# Sequence edits to a minibinder against a phage terminase small subunit

The starting design was a 67-residue, three-helix minibinder modelled against a P27-family phage terminase small subunit from Holdemanella, or possibly one domain of it. All structures and binding outcomes here came from computation, not experiment.

Target sequence: MQKGAWKKRINSQLENLGTYSPEYSVAVDSLADALAQYDSTMKQWRDSSKANGFKTLQMVVEYTNKAGATNLSRSPYYIITVQLRDQIMKYCKELGLSPTSLSKTTEVSGKKGDELDEFMSRFK

Starting binder sequence: SKAIKALKKLIKKYKKKVKEGKEDLKDVIELLEDFLLFLEGQKAVFGYVEEDAFEEQIKALAIIKSP

Folding the sequences together gives this model.
């Protein structure tokens, strides 16, 4: 999804919460940009992993230093997606969009898997 | 791990809902499947999964992706 579409969705959610403000425009723009980059990075990672023969995401890559030695390192996609998710979470918290930020009334039922499903169904 | 188990269960449930006509959930299923791929790879290669951090991230992204 592109940045413009993300920006529209974020502003819609802020309006639904009654917290929309022009003062948040920079944070909304930054969050939309991070979400667009995350979507693009995940697509590239899936495509690259498949092209390299992986059925899952390729977590490590081989690199060769100037001396010709071959080493393993974490995929650049792994590093970028972790950084982007951390950045996205920081902006969501700043805008009051995280479940933790919204809820002192946590509706924890004690059934794990159902907890995620119940939470997500509230936002239909 | 608990996160992997929860994601598989949720993906299965949402795929049933898409078969029942709730096609808006297809984008959420893609999100959940991407997180599952990440967690499965992380567990397989590094032997560890950060369960609490991913649950919060999934919930926040699902809020934004809701129509």
């Amino acid at each position: 999804m592109q940045k413009g579409a993300w920006k529209k969705r974020i502003n819609s959610q802020l309006e639904n919460l009654g917290t929309y403000s022009p003062e948040y425009s920079v944070a909304v723009d930054s969050l939309a940009d991070a979400l667009a980059q995350y979507d693009s990075t995940m697509k590239q990672w899936r495509d690259s992993s498949k092209a390299n023969g992986f059925k899952t995401l390729q977590m490590v890559v081989e690199y060769t230093n100037k001396a010709g030695a071959t080493n393993l390192s974490r995929s650049p996609y792994y590093i970028i997606t972790v950084q982007l998710r951390d950045q996205i979470m920081k902006y969501c918290k700043e805008l009051g969009l995280s479940p933790t930020s919204l809820s002192k009334t946590t509706e924890v039922s004690g059934k794990k898997g159902d907890e995620l499903d119940e939470f997500m169904s509230r936002f239909k | 791990s608990k996160a992997i188990k929860a994601l598989k269960k949720l993906i299965k449930k949402y795929k049933k809902k898409v078969k029942e006509g709730k096609e808006d959930l297809k984008d959420v299923i893609e999100l959940l499947e991407d997180f599952l791929l990440f967690l499965e790879g992380q567990k397989a290669v590094f032997g560890y999964v950060e369960e609490d951090a991913f649950e919060e991230q999934i919930k926040a992204l699902a809020i934004i992706k809701s129509p």

Binder helix 2 rested F38 against target W45, Y78, V82 and R85, and F46 against target M59, V60, R74 and Y78. Binder Q42 hydrogen-bonded to target Y78, and binder D34 formed a salt bridge with target R46. Helix 3 ran from target R85 and M89 toward W6 and R9, also meeting the target's C-terminal segment, where helix 1 touched D117. Each variant was made by editing the best design so far and was compared with it.

## F54L+L61T

F54L+L61T was predicted to weaken binding. In helix 3, L54 still touched target R85, and T61, like the original leucine, only grazed target L35 and I88. Both edits reduced nonpolar bulk, but the contacts offered no clear explanation.

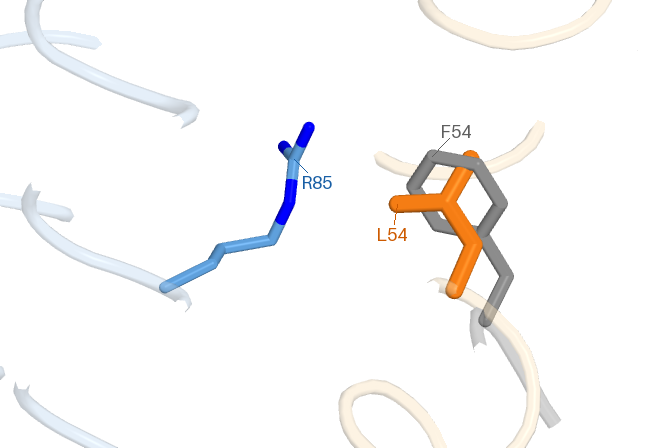
F54L beside target R85, with the old side chain gray, the new one orange and target residues blue. Here and below, any dashes link polar atoms that lie close in one sampled model; the text goes by what most predictions agree on, which may be fewer bonds.

## F46R+I64V

F46R+I64V tended to leave modelled binding about the same and was not kept. Arginine gave up the phenylalanine's contacts with target M59, V60, R74 and Y78. The smaller V64 lost target C92 but gained a backbone hydrogen bond to target Q13. The binder also moved, forming a salt bridge from K13 to target E115, which may have offset the losses.

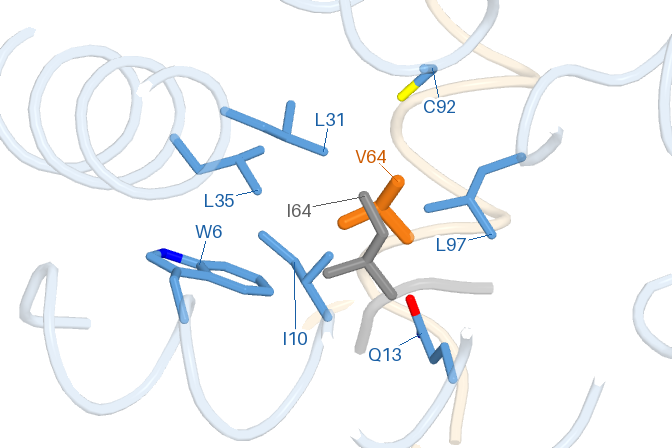
I64V among target W6, Q13, L35 and C92.

## L25F+F35E+Q42K

L25F+F35E+Q42K made the binder bind far worse in the prediction, and it could not be placed reliably. These helix 2 positions had brushed target K124, leaned on target R85 and hydrogen-bonded to target Y78, respectively. Putting charges at the last two may have been costly.

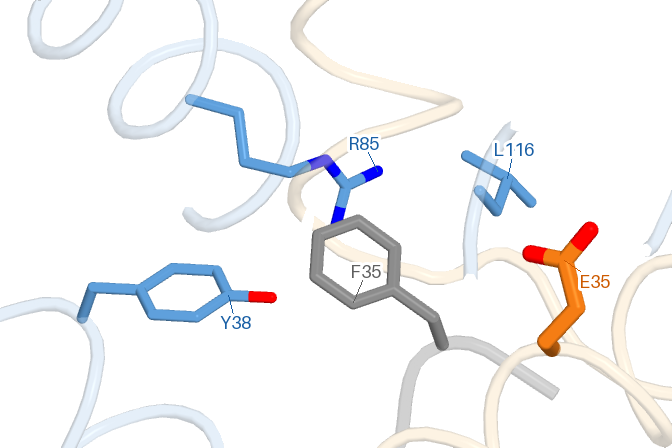
F35E near target Y38, R85 and L116, with the variant overlaid on the earlier pose.

## L10M+Y14F

Carrying L10M+Y14F, the modelled complex appeared about as stable as the best design so far. Both helix 1 positions had lain near target D117. Now M10 reached target L116, F119 and M120, and F14 met target M120 and F123. These chemically well-matched contacts brought no clear gain, and the edits were dropped.

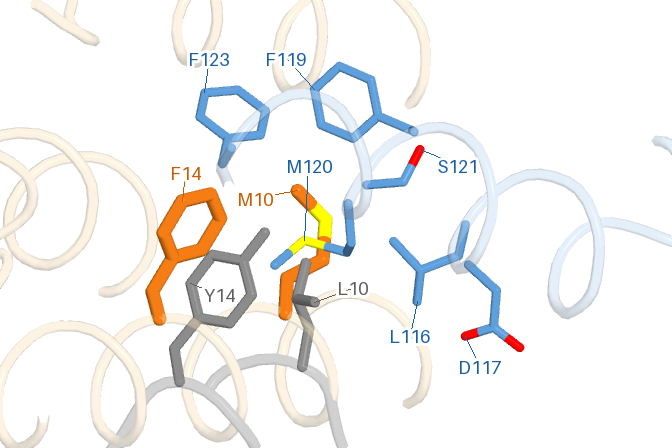
L10M+Y14F beside target L116, D117, F119, M120 and F123.

## A6V+L37Y+L61W

With A6V+L37Y+L61W, predicted target engagement was reduced, and the binder's placement became uncertain. Binder L37 had rested on target L57, while A6 and L61 had made only glancing contacts. All three side chains grew, so crowding was possible but unconfirmed.

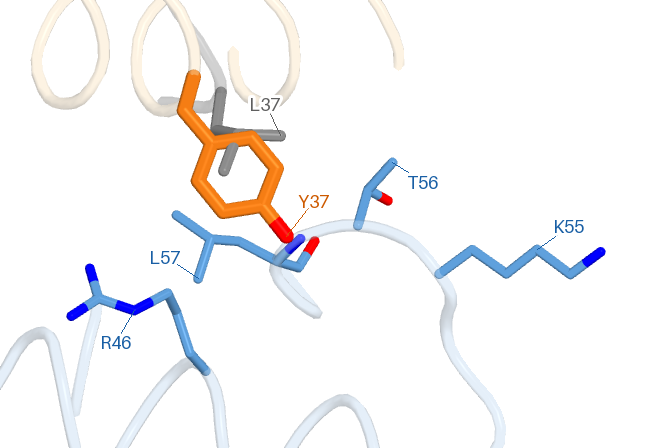
L37Y near target R46, K55, T56 and L57.

## K9R+A60M

K9R+A60M was expected to leave binding essentially unchanged. In helix 3, methionine extended the alanine's contact with target M89 to I88, C92 and P99, while position 9 lost its faint touch on target D114. There was apparently room for a longer side chain at position 60, but the pair was not adopted.

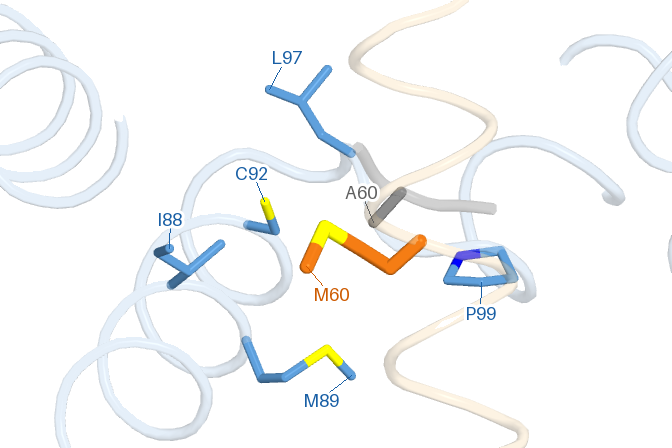
A60M among target I88, M89, C92 and P99.

## D34E+Q42E

D34E+Q42E worsened modelled binding sharply and left no dependable binding geometry. Binder D34 had touched target M42 and paired with target R46, and Q42 had bonded to target Y78. Lengthening the aspartate may have misaligned the salt bridge, or position 42 may have tolerated a charge poorly.

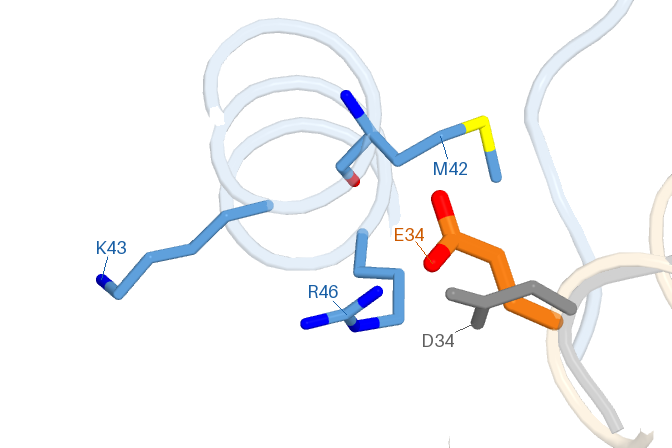
D34E near target M42, K43 and R46, with the variant overlaid on the earlier pose.

## F38W+G41L

F38W+G41L made predicted binding far worse, again without a trustworthy placement. Binder F38 had fitted among target W45, Y78, V82 and R85, and G41 had lain just beside target M59. Enlarging both positions on one face of helix 2 plausibly prevented its close approach.

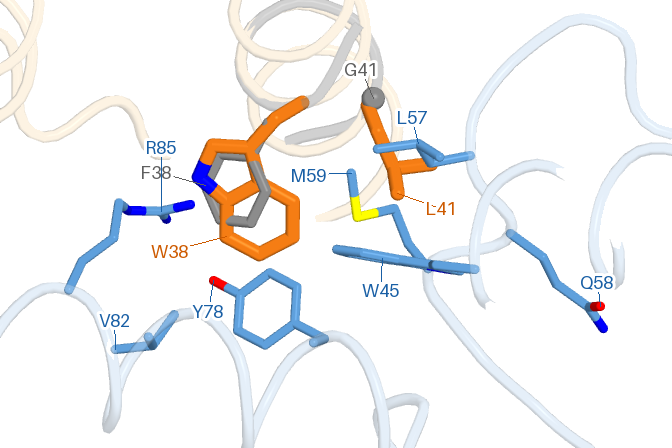
F38W+G41L near target W45, M59, Y78, V82 and R85, with the variant overlaid on the earlier pose.

## K2I+L61V+K65R

With K2I+L61V+K65R, the computed complex appeared less stable than the best design so far. Arginine 65 lost the lysine's contact with target W6 and its backbone hydrogen bond to target R9, merely brushing target Q13. V61 lost its slight hold on the target, and I2 only skimmed target R122. A looser end of helix 3 may have been responsible.

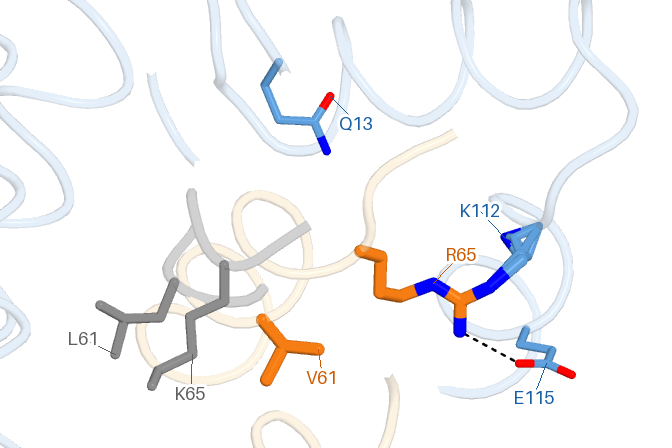
K65R and L61V with target Q13, K112 and E115, the old binder overlaid on the new pose.

## A62I+K65M

A62I+K65M improved predicted target engagement, and this variant became the best design so far. M65 kept the backbone hydrogen bond to target R9 and lay against target M1, W6 and R9. An uncharged, flexible side chain plausibly suited the tryptophan and arginine better than lysine did. Position 62 moved from target M120 to L116, and helix 1 gained contacts with the target's C-terminal segment, so neither edit could be credited alone.

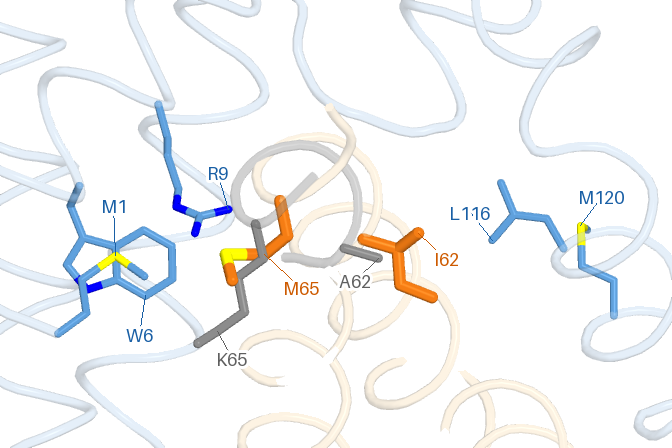
K65M and A62I with target M1, W6, R9, L116 and M120.

## A6V+E55R+Q57F

A6V+E55R+Q57F was predicted to leave binding about level and was not retained. F57 gave up a hydrogen bond to target R85 but added contacts with target Y38 and I88. R55 kept target F123 while losing F119 and M120, and V6 exchanged target F119 for F123. Binder Y14 and K17 also lost their bonds to target E115, so gains and losses may have cancelled.

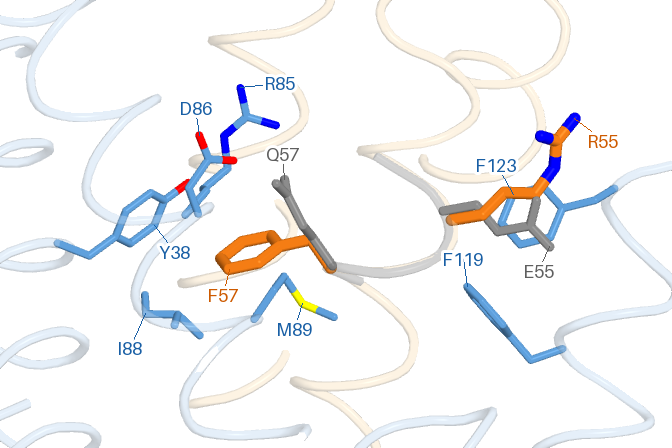
Q57F and E55R with target Y38, R85, I88, M89, F119 and F123.

## L37Y+L61W

L37Y+L61W, this time without A6V, tended to worsen modelled binding. Y37 added target T56 and a hydrogen bond to the backbone of target K55, while W61 pressed against target L35 and Y38. However, binder K2, A3 and Y14 lost contacts with the target's C-terminal segment, suggesting that the local gains came at a cost elsewhere.

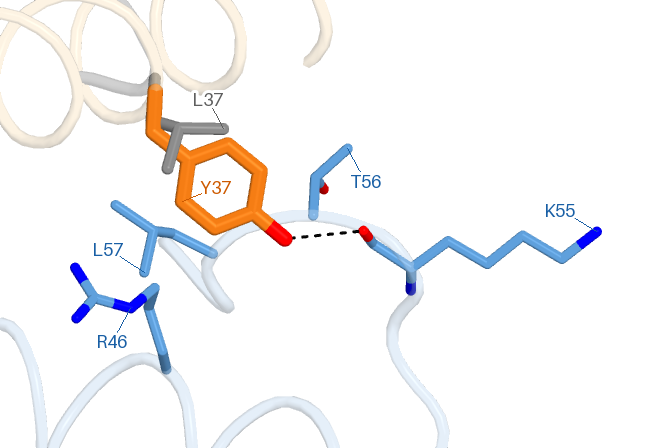
L37Y beside target R46, K55, T56 and L57.

## K13H+Q42R

K13H+Q42R made the binder bind less well in the prediction. Histidine replaced helix 1's salt bridge to target E118 with a hydrogen bond. R42 still bonded to target Y78, but nearby binder F46 lost target M59 and V60. Either weaker charge pairing or a disturbed helix 2 could have accounted for the decline.

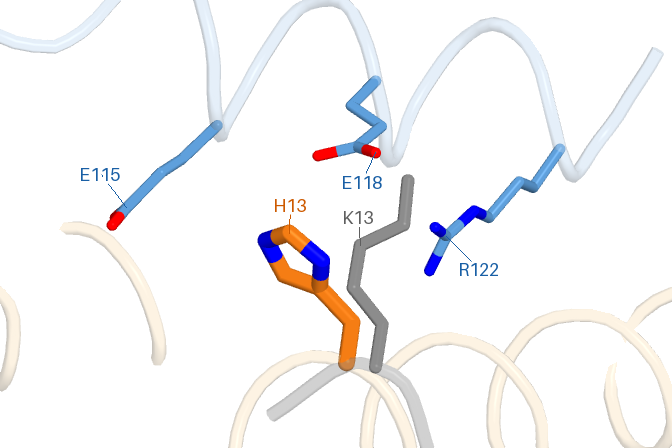
K13H near target E115, E118 and R122.

## I58Q+I64P+S66D

Carrying I58Q+I64P+S66D, the modelled complex appeared much less stable, and the binder sat differently. The three positions lost their hold on target F119, W6, and Q13 and K112, respectively. Proline lacks a backbone amide hydrogen and may have distorted the end of helix 3. The new arrangement also put binder D34 near the like-charged target D39.

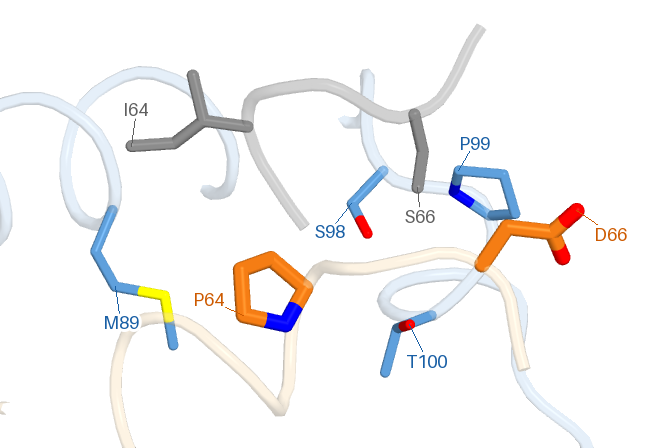
I64P and S66D with target M89, S98, P99 and T100, the old binder overlaid on the new pose.

## L10I+V28M+Q57F

L10I+V28M+Q57F increased predicted target engagement and was carried forward. F57 again traded the hydrogen bond to target R85 for a broad contact with target Y38, R85, I88 and M89, a largely nonpolar patch suited to an aromatic ring. Binder E50 gained a salt bridge to target R85. Position 10 stayed on target F119, and position 28 remained off the interface. Q57F had earlier appeared in a neutral variant, so any benefit seemed to depend on the accompanying edits.

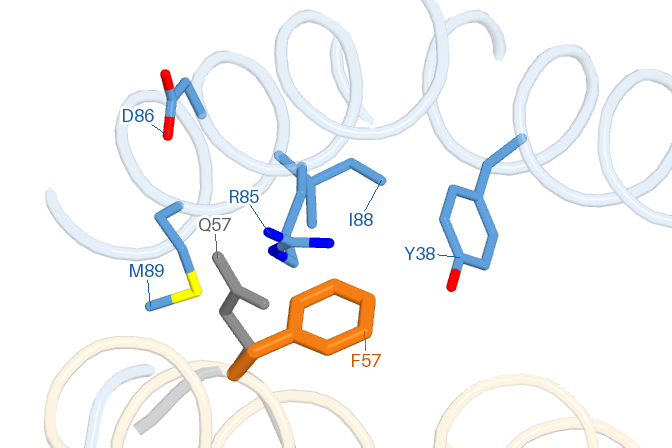
Q57F among target Y38, R85, I88 and M89.

## D27E+F57L

D27E+F57L was expected to weaken binding. In helix 2, E27 kept target M1 and added a salt bridge to target R9. Leucine 57, however, no longer reached target Y38, and binder F35 lost target R85. The lost aromatic packing may have outweighed the new charge pair.

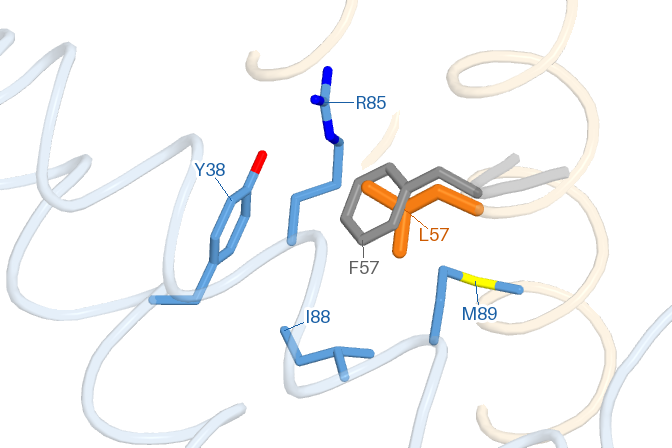
F57L among target Y38, R85, I88 and M89.

## F35K+E50D+M65K

F35K+E50D+M65K tended to lower modelled affinity. K35 left target R85, whose charge it shared, and hydrogen-bonded to target Y38. In the loop, D50 preserved the salt bridge to target R85. Lysine 65 kept target W6 and the backbone bond to target R9 but no longer lay along that arginine. Both new lysines may have been poorly suited to their positively charged neighbors.

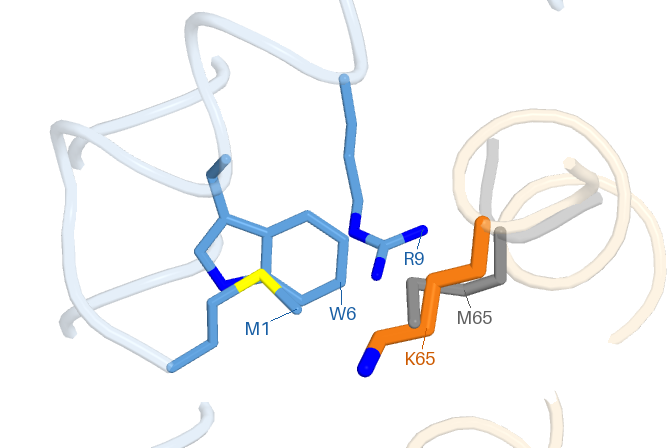
M65K beside target M1, W6 and R9.

## K43E+E55R

K43E+E55R made the binder bind better in the prediction, and both edits were kept. Position 43 had no lasting target contact before or after. In helix 3, position 55 moved from target F123 to L116, while binder A6 gained target L116 and binder K13 paired with target D117. Arginine may have suited this acidic stretch, but it formed no salt bridge itself, two others were lost, and E55R had earlier been part of a neutral variant. The cause remained uncertain.

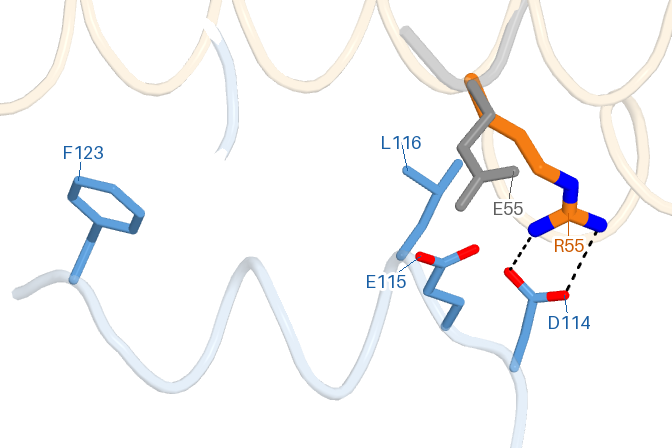
E55R near target D114, E115, L116 and F123.

## F35Y+F57L

With F35Y+F57L, the computed complex appeared less stable than the best design so far. Y35 maintained contact with target R85, but leucine 57 lost target Y38 and I88, and binder F38 lost target M59 and R85. This second decline with F57L supported a preference for the ring, although the edit was never tested alone.

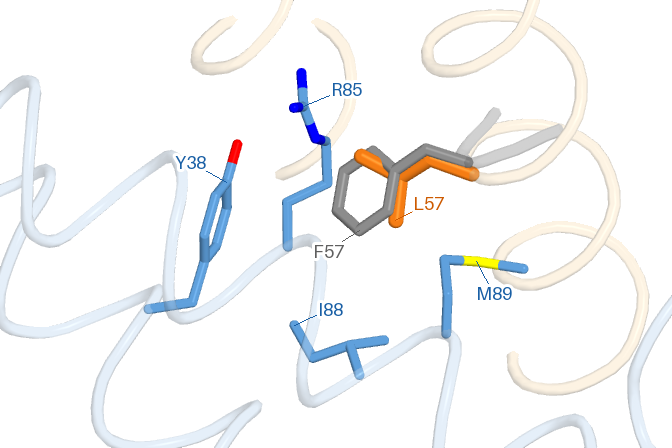
F57L beside target Y38, R85, I88 and M89.

## Final design

The best design overall carried L10I+V28M+K43E+E55R+Q57F+A62I+K65M. It was predicted to bind far better than the starting design, with a confidently modelled interface.

Final binder sequence: SKAIKALKKIIKKYKKKVKEGKEDLKDMIELLEDFLLFLEGQEAVFGYVEEDAFREFIKALIIIMSP

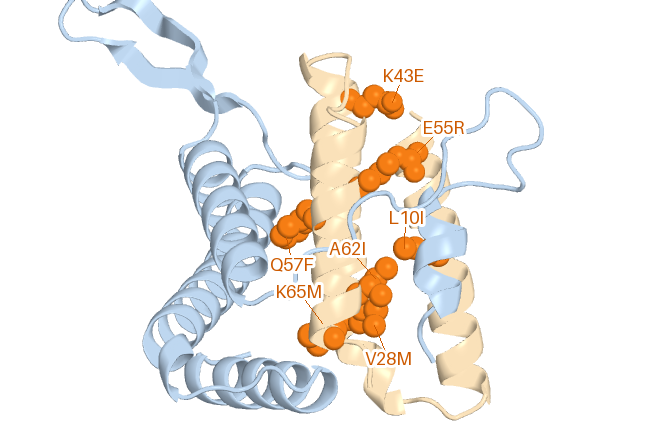
The final complex, with the target pale blue, the binder pale orange and side chains that differ from the start as orange spheres.

## What the predictions favor

On binder helix 2, the predictions favored keeping F38 against target W45 and Y78, F35 against target R85, D34 paired with target R46, and a neutral Q42 bonded to target Y78. Leucine 37 and the small G41 were also best left alone. Binder F46 covered target M59, V60, R74 and Y78, although one variant replaced it without a net predicted loss.

On helix 3, they favored phenylalanine at 57 for the patch around target Y38, R85, I88 and M89, and methionine at 65 beside target W6 and R9. The backbone at binder positions 64 to 66 bonded to target R9 and Q13. Nonpolar side chains at 10, 58, 62 and 63 covered the target's L116, F119, M120 and F123, while binder K13 and K59 paired with target D117 and E115.

The predictions disfavored charges at binder positions 35 and 42, added bulk at 38 and 41 together, leucine at 57, lysine or arginine at 65, proline at 64 and every tested replacement of L61. Because edits always came in groups, these preferences are inferences, and extra contacts alone did not reliably improve predicted binding.